The target was a LuxR-type helix-turn-helix protein from Actinomycetes, possibly one domain of a longer chain. The binder was an antibody Fv.

Target sequence: MAAADTPRRDPQVSGLTQRERGVIRLVALGRSNAEIAGELLLGRATVKTHVSRVLTKLKLRDRTQLAAFAHRNGLV

Starting design: VH: QVQLVQSGAEVKKPGASVKVSCKASGYTRTALVIHWVRQAPGQGLEYMGWIIRLFGDTNYAQKFQGRVTMTRDTSISTVYMEVRRLRSDDTAVYYCATFGPRNFVWGQGTLVTVSS VL: DIVMTQSPSSLSASVGDRVTITCRASQNVSDNLHWYQHEPGKAPKLLIYATDNLNGGVTSRFSGSGSGTDFTLTISTLQPEDFATYYCLQSHSDPLTFGGGTKVDIK

Modelled complex:
Amino acid sequence: MAAADTPRRDPQVSGLTQRERGVIRLVALGRSNAEIAGELLLGRATVKTHVSRVLTKLKLRDRTQLAAFAHRNGLV
Amino acid sequence: QVQLVQSGAEVKKPGASVKVSCKASGYTRTALVIHWVRQAPGQGLEYMGWIIRLFGDTNYAQKFQGRVTMTRDTSISTVYMEVRRLRSDDTAVYYCATFGPRNFVWGQGTLVTVSS
Amino acid sequence: DIVMTQSPSSLSASVGDRVTITCRASQNVSDNLHWYQHEPGKAPKLLIYATDNLNGGVTSRFSGSGSGTDFTLTISTLQPEDFATYYCLQSHSDPLTFGGGTKVDIK
């Protein structure tokens, strides 16, 4: 049953840095920017910049789309 | 409140490997990223890398790439840090930690002594 | 890796002195620069995060400033409990890197 659920990886995922992947995973888990800043030891402005850059790279409008993207691509 | 409890001190010979565990307990929701830092006697703090506890993603400092492996067992909320091909200059106290404004928890440290 | 250079590597000071420690990054780290205090036998303690934010429970005698590549930790009025080693840590780029430390000794 589970074998049919292996998500396809969007080619854009291979272009993300490990830090960007970490940010995506934490966003998909519902973490706020403050919580992400704590986990990755970043300033909050830097987290906002990372989220914005990831949205731009993936051509996504908002965090809701980013969370959906992460689930489709097995990043959570 | 999260707590990080590390495995006990180890004495190893050069060429061996050591695997240090770090168990997260309590409110572990805030301890998703576990960092590893070491301090050799008389030296400063040295960053080794991180692991995302739930997913196993890792990042290693360049100095340790190829010799260090970090893994996890999510069923017991534990991460592991293994150093292979030990040398005498790997003698240090090894710490796991979660960093952040309200989540500054360090493990108690694990002394690894490498001597012939 | 981003190299963090702390100055001085050690200093001697008296209770009541103002102490200034600097940290220079080899690349721009924005505000992602943090200061830790480390006493022998204890785990490191976060003092300042993101350049100038005082961590909860830390005395206001500690302050941080700077941006980009040049950062400063200031202890306004040195107290006996402040004799320790201080480290900067950058988290802007992986891997995170510590400065070499500044040992503050009693004069």
């Amino acid at each position: 049953m589970a074998a049919a659920d292996t998500p396809r990886r969007d080619p854009q995922v291979s272009g993300l840095t490990q830090r960007e992947r970490g940010v995506i995973r934490l966003v998909a888990l519902g973490r706020s920017n403050a919580e992400i800043a704590g986990e990755l030891l970043l300033g909050r402005a830097t987290v906002k910049t990372h989220v914005s850059r990831v949205l731009t790279k993936l051509k996504l409008r908002d965090r809701t789309q980013l969370a959906a993207f992460a689930h489709r691509n097995g990043l959570v | 409140q999260v707590q990080l409890v590390q495995s006990g001190a180890e004495v190893k010979k050069p060429g061996a490997s050591v695997k240090v565990s770090c168990k997260a307990s309590g409110y572990t929701r805030t301890a998703l990223v576990i960092h590893w830092v070491r301090q050799a006697p008389g030296q400063g703090l040295e960053y080794m890398g991180w692991i995302i506890r739930l997913f196993g993603d890792t990042n290693y400092a360049q100095k340790f790439q190829g010799r260090v492996t970090m893994t996890r067992d999510t069923s017991i909320s534990t991460v592991y840090m293994e150093v292979r091909r030990l040398r005498s200059d790997d003698t240090a106290v090894y710490y796991c930690a979660t960093f952040g404004p309200r989540n500054f928890v360090w493990g108690q440290g694990t002394l690894v002594t490498v001597s012939s | 890796d981003i190299v963090m250079t702390q100055s001085p590597s050690s200093l001697s000071a008296s209770v009541g002195d103002r102490v200034t420690i600097t940290c220079r990054a080899s690349q721009n780290v924005s505000d992602n620069l943090h200061w830790y205090q480390h006493e022998p036998g204890k785990a490191p303690k976060l003092l300042i995060y993101a350049t100038d934010n005082l961590n909860g429970g830390v005395t206001s005698r500690f302050s941080g400033s700077g941006s980009g590549t040049d950062f400063t930790l200031t202890i306004s009025t040195l107290q006996p409990e402040d004799f320790a080693t201080y480290y900067c840590l950058q988290s802007h780029s992986d891997p995170l890197t510590f400065g070499g430390g500044t040992k503050v000794d009693i004069k």

The site comprised helical residues from Q18 to L29 and from E35 to L40, adjoining loop residues such as R31 and L41 to G43, and T46 and V76. Every structure and binding verdict here came from computation, not experiment. Antibody residues carry H: or L: for the heavy or light chain, numbered sequentially along each, while target residues have no prefix. The parent sequence is the best design at the time of each trial.

The first trial was H:F99L/L:S30A/L:L96I. H:F99, in CDR-H3, lay against L41, while L:S30 grazed T46 and L:L96 grazed R19 and L41. Judged against the parent sequence, the predicted hold was neither firmer nor looser. The new leucine turned to G38 and E39, and H:F104 met L41, perhaps compensating for the missing ring.

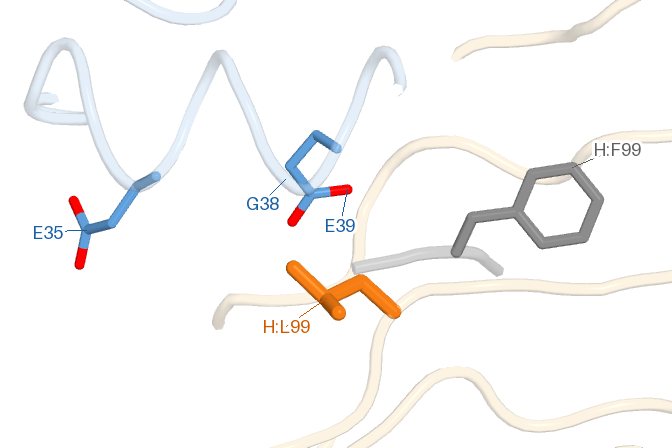
H:F99L near E35, G38 and E39, with the old binder laid onto the new pose; in close-ups the old side chain is gray, the new one orange and the target blue. Here and below, any dashes link polar atoms that lie close in one sampled model; the text goes by what most predictions agree on, which may be fewer bonds.

In H:R29F/L:S91R, the CDR-H1 arginine had made a backbone hydrogen bond to R31, and the CDR-L3 serine had bonded to R19 and the L41 backbone. After these swaps, the binder was predicted to hold on more loosely than the parent sequence. No reliable pose emerged, so contacts could not explain the loss.

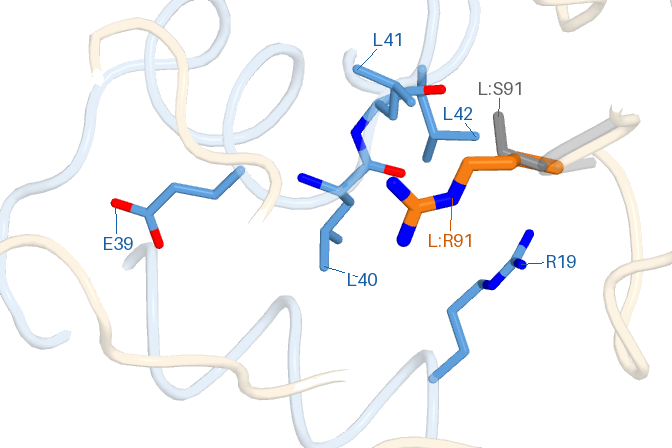
L:S91R with R19 and E39 to L42.

H:R29 and L:S91 were left intact in L:D31L/L:L89Q, which replaced residues that only brushed the target, at G43 and T46 and at L41 respectively. The variant was modelled as about as effective a binder as the parent sequence. The leucine found no lasting partner and the glutamine still skimmed L41, suggesting that both positions were peripheral.

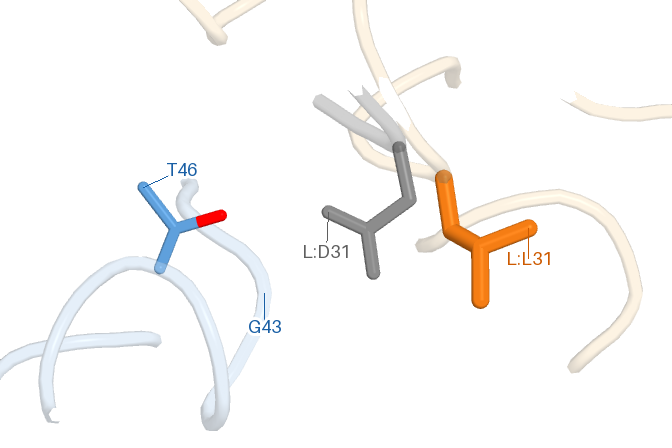
L:D31L near G43 and T46.

L:L96Y changed only the CDR-L3 leucine at the fringe of R19 and L41. Scoring placed it above the parent sequence, and it was carried forward. The tyrosine hydrogen-bonded to the L40 backbone, and H:V33 gained contact with L40. A long, rigid side chain ending in a hydroxyl probably reached a polar group that neither leucine nor isoleucine could satisfy.

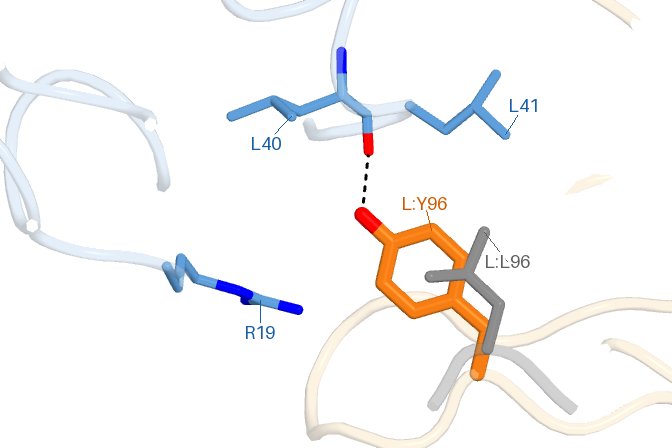
L:L96Y with R19, L40 and L41.

Next came H:A31G/H:F55Y. The CDR-H1 alanine had grazed E39, and the CDR-H2 phenylalanine had rested on R25, L29 and V76. The predicted hold was firmer, and this became the parent sequence. Tyrosine kept the same partners, while the glycine backbone bonded to E39 and H:R29 reached G30 and E35. Glycine's freedom may have let the loop settle closer, although neither swap was tested alone.

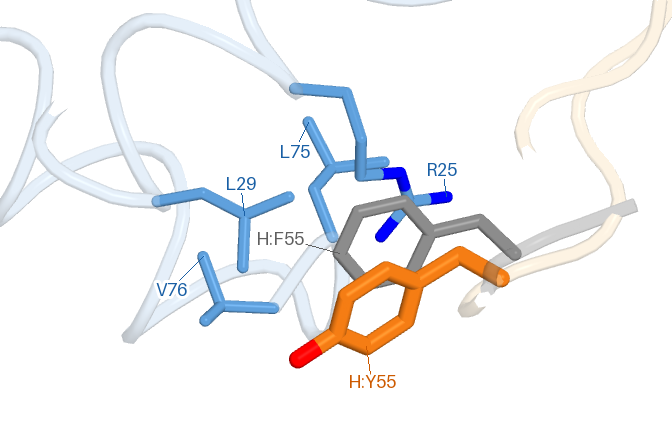
H:F55Y with R25, L29, L75 and V76.

H:T30R/L:N32S replaced a threonine at the edge of E39 and a CDR-L1 asparagine bonded to T46 and the G43 backbone. The binder was expected to hold on far more loosely than the parent sequence. Serine kept those bonds but lost the packing against T46. The new arginine reached L29 and R31, while neighbouring H:R29 lost its links to G30 and E35 and its bond to R31, so a displaced CDR-H1 was a plausible cause.

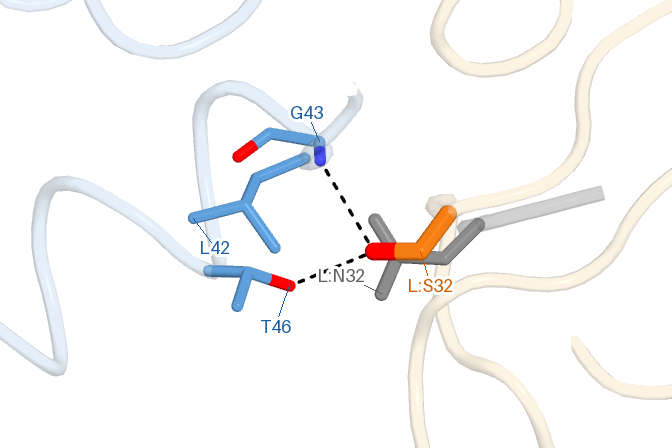
L:N32S with L42, G43 and T46.

In H:G100Q/L:Y96Q, the CDR-H3 glycine had skimmed G38 and the tyrosine had bonded to L40. The variant was a weaker predicted binder than the parent sequence. H:Q100 found no stable contact, and L:Q96 lost the L40 bond. That loss fitted the earlier gain from tyrosine, though both swaps may have contributed.

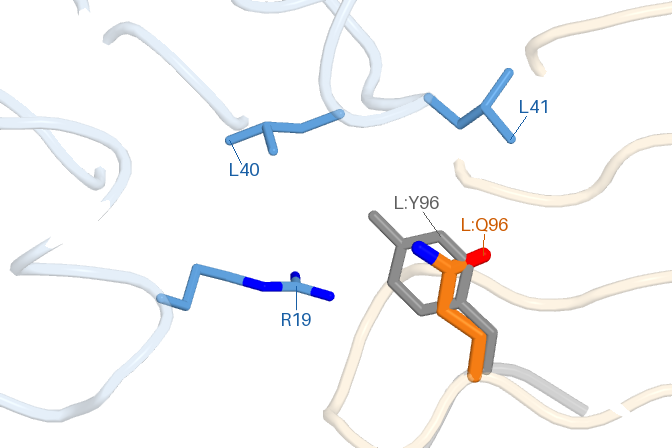
L:Y96Q with R19, L40 and L41.

H:F99Y/L:S91Y altered two partners of L41: the ring against its side and the serine bonded to its backbone and to R19. Scoring placed the pair far below the parent sequence. H:Y99 moved to G38 and E39, and L:Y91 lay on L42 and G43 without the serine's bonds. L:H92 also lost its bond to R19. Since a similar shift at H:99 had been tolerated, bulk at L:91 was the likelier problem.

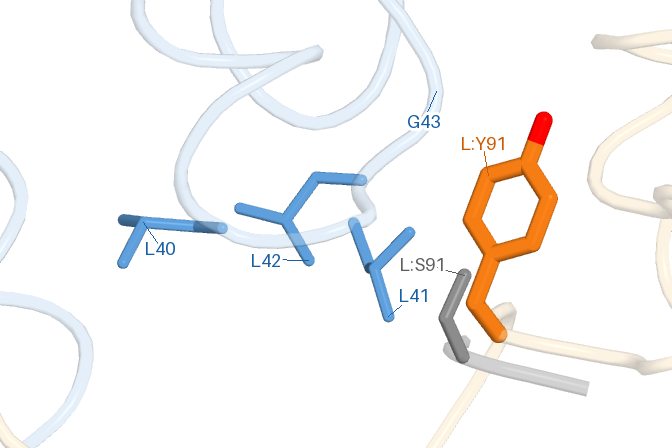
L:S91Y with L40 to G43.

H:R29P/H:V33I fell within CDR-H1. The arginine had bonded to G30 and R31 and formed a salt bridge with E35, and the valine had nestled among L26, E39 and L40. The predicted hold was far looser than that of the parent sequence. Proline merely grazed R31, isoleucine lost L26, and the backbone bonds from H:G31 and H:L32 to E39 vanished. Proline, which restricts the backbone and has no amide hydrogen, may have distorted the loop, or the larger isoleucine may have wedged it away.

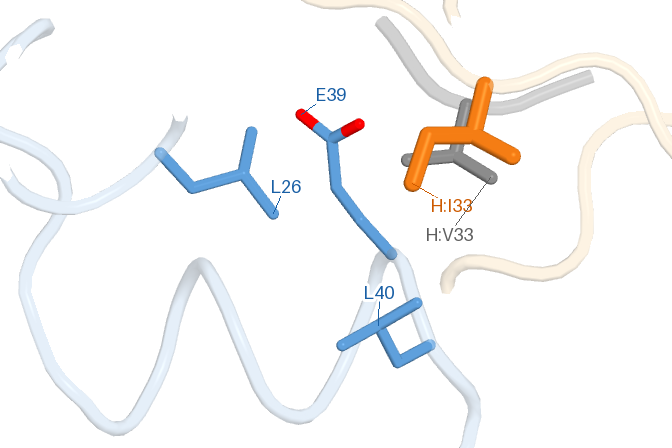
H:V33I with L26, E39 and L40.

H:G31R/L:S30P replaced the glycine bonded to E39 and a serine that brushed T46. Afterwards the binder was modelled as holding on more loosely than the parent sequence. The arginine only grazed E39 despite their opposite charges, H:R29 lost contacts, and the proline had no steady partner. As with alanine, a side chain at H:31 seemed to obstruct the backbone's approach.

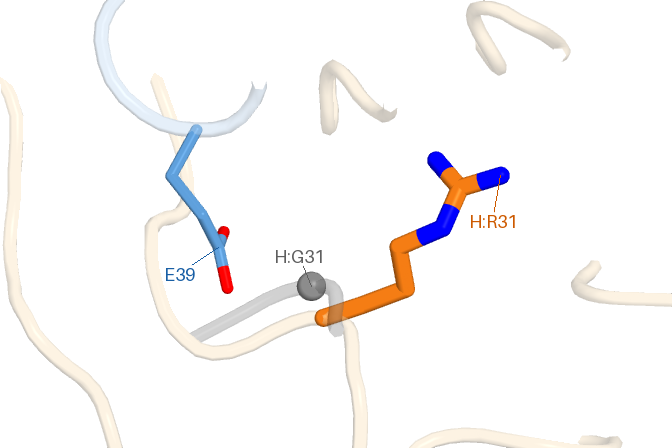
H:G31R beside E39.

In H:F104Q/L:H92F/L:S93T, the heavy-chain phenylalanine had had no lasting target contact, the histidine backbone had bonded to R19, and the serine had skimmed R19. The variant was a stronger predicted binder and became the parent sequence. L:F92 kept the bond and added packing against T46, while the other swaps made no new contacts. Covering the threonine methyl group was a possible benefit, but the credit could not be divided.

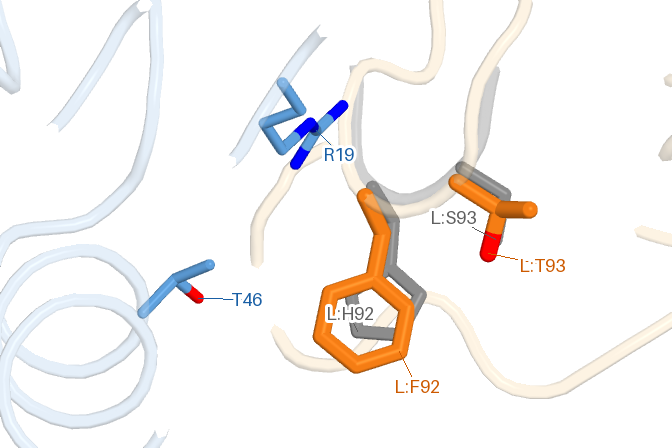
L:H92F and L:S93T with R19 and T46.

H:L32P/H:N59A replaced a leucine that touched L26 and R31 and bonded through its backbone to E39, and an asparagine resting on Q18. Scoring placed it below the parent sequence. Alanine still met Q18. Proline touched more residues than leucine had, but the E39 bond was gone and H:R29 lost its bonds to G30 and R31. Extra packing apparently did not repay the lost hydrogen bonds.

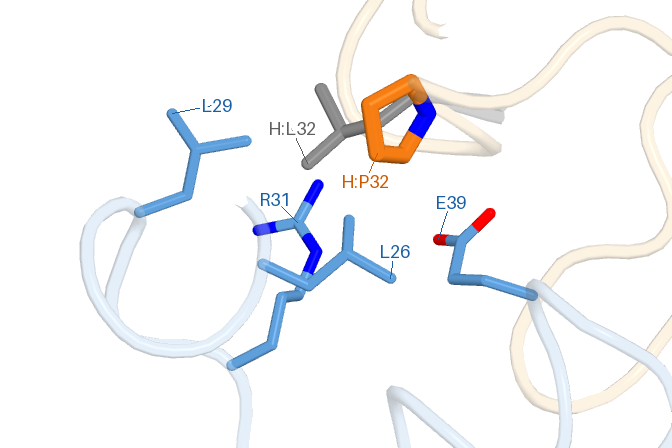
H:L32P with L26, L29, R31 and E39.

L:N32S/L:S91G shortened the asparagine facing G43 and T46 and the serine bonded to R19 and L41. The predicted hold was about as firm as that of the parent sequence. L:S32 kept its bonds, and L:G91 kept only the one to R19, while H:H35 gained packing against L40 and L41. Position L:91 thus seemed to accept shrinking more readily than enlargement.

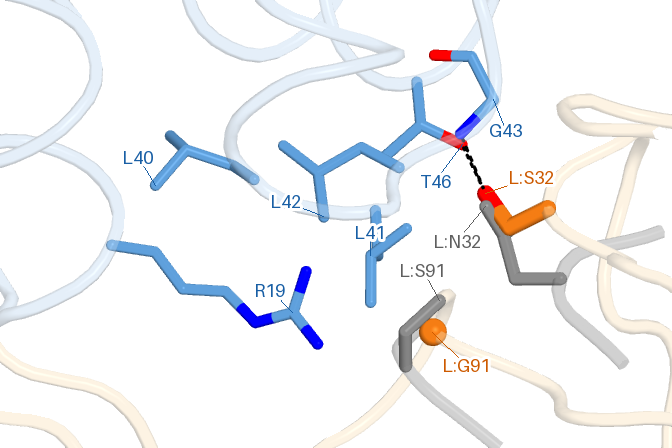
L:N32S and L:S91G with R19, L40 to G43 and T46.

In H:Y55R/H:G100A, the tyrosine had covered R25, L29 and V76, and the glycine had shared a backbone bond with G38. The binder was now predicted to hold on more tightly, and both swaps were kept. Arginine preserved the packing and bonded to the backbone of V76, the last residue of the modelled target, despite lying near the like-charged R25. Alanine kept its bond and added contact with G38, and H:P101 reached L41. Either or both may have helped.

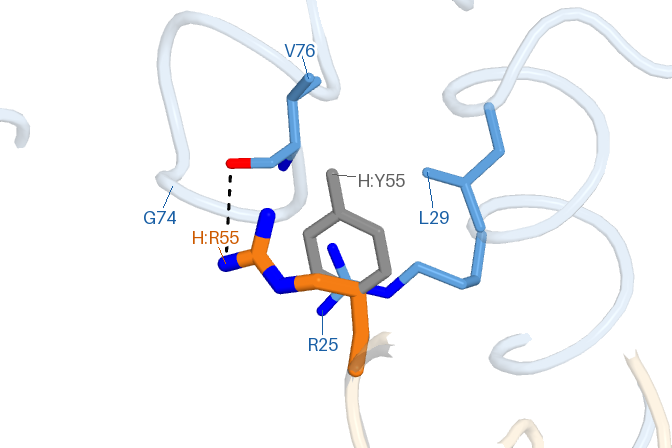
H:Y55R with R25, L29, G74 and V76.

H:I52L/H:N59Y/H:F99M changed a CDR-H2 isoleucine seated on G22, R25 and L26, along with the residues against Q18 and L41. It was a weaker predicted binder than the parent sequence. Tyrosine and methionine kept their partners, but leucine retained only R25. Isoleucine's branch near the backbone probably fitted better into the hollow that G22 left on the helix.

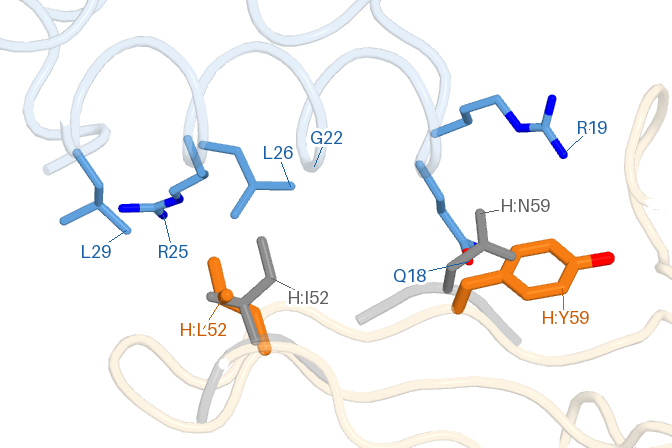
H:I52L and H:N59Y with Q18, R19, G22, R25, L26 and L29.

H:R29S/L:N32S replaced the arginine spanning R31 and E35 and the asparagine at G43 and T46. Scoring placed it below the parent sequence. Each serine kept one bond, to R31 and G43 respectively, but the E35 salt bridge and the T46 contacts disappeared. Because L:N32S had once been tolerated, the arginine was the likelier loss, without being proven so.

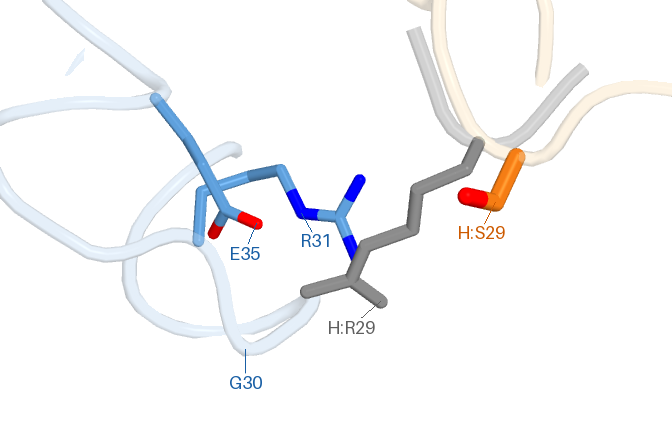
H:R29S with G30, R31 and E35.

H:I52L/L:N32S again changed the isoleucine on G22, R25 and L26 and the asparagine at G43 and T46. The predicted hold was far looser than that of the parent sequence. Leucine once more kept only R25, and this time the serine made no hydrogen bonds to the target. Weakening separate parts of the interface together may have compounded the cost.

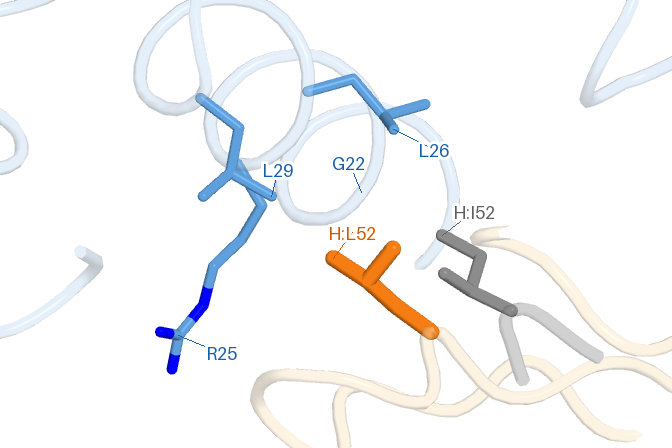
H:I52L with G22, R25, L26 and L29.

H:D57S/H:A100V/L:F92D replaced the aspartate salt-bridged to R25, the alanine bonded to G38 and the phenylalanine on T46. The binder was expected to hold on about as tightly as the parent sequence, which was retained. The salt bridge, the G38 bond and the T46 packing all went, while valine touched G38 and E39 and H:R55 was no longer close in charge to R25. These offsets did not clearly explain the tie, but none of the lost contacts appeared indispensable.

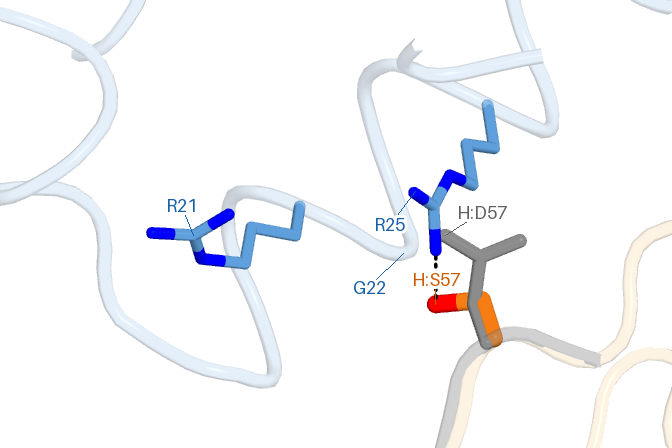
H:D57S with R21, G22 and R25.

The best design overall came from the H:Y55R/H:G100A trial and differed from the start by H:A31G/H:F55R/H:G100A/H:F104Q/L:H92F/L:S93T/L:L96Y. Its modelled interface was confident, and its predicted binding was far better than that of the starting design.

Final design: VH: QVQLVQSGAEVKKPGASVKVSCKASGYTRTGLVIHWVRQAPGQGLEYMGWIIRLRGDTNYAQKFQGRVTMTRDTSISTVYMEVRRLRSDDTAVYYCATFAPRNQVWGQGTLVTVSS VL: DIVMTQSPSSLSASVGDRVTITCRASQNVSDNLHWYQHEPGKAPKLLIYATDNLNGGVTSRFSGSGSGTDFTLTISTLQPEDFATYYCLQSFTDPYTFGGGTKVDIK

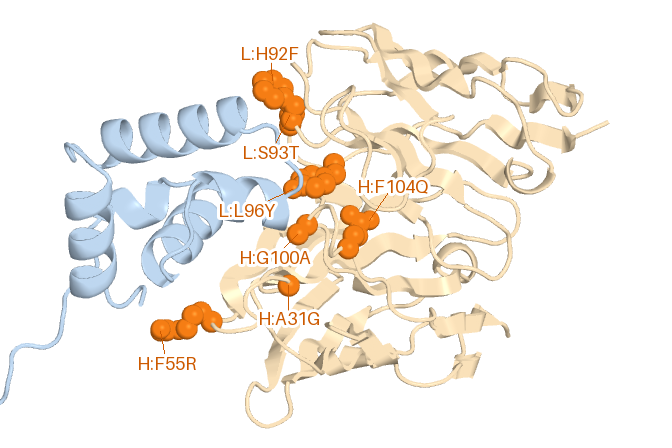
The final complex, with the target pale blue, the binder pale orange and side chains that differ from the start as orange spheres.

The predictions favored a binder that satisfied the target's exposed backbone from G38 to G43. The clearest gain was tyrosine at L:96, bonding to L40. CDR-H1 did best with glycine at H:31, leucine at H:32 and valine at H:33, all bonding to E39 through their backbones, and with arginine at H:29 reaching E35. On the neighbouring helix, the predictions favored isoleucine at H:52 over G22 and L26, and a long side chain at H:55, best represented by arginine, across R25, L29 and V76. Phenylalanine at H:99, a compact residue at H:100, a small one at L:91 and asparagine at L:32 completed the preferred surface, with more latitude at H:57 and L:92. Proline in CDR-H1, arginine at H:30 or H:31, leucine at H:52 and bulk at L:91 appeared only in designs with weaker predicted binding and were best avoided, although each was tested alongside other swaps.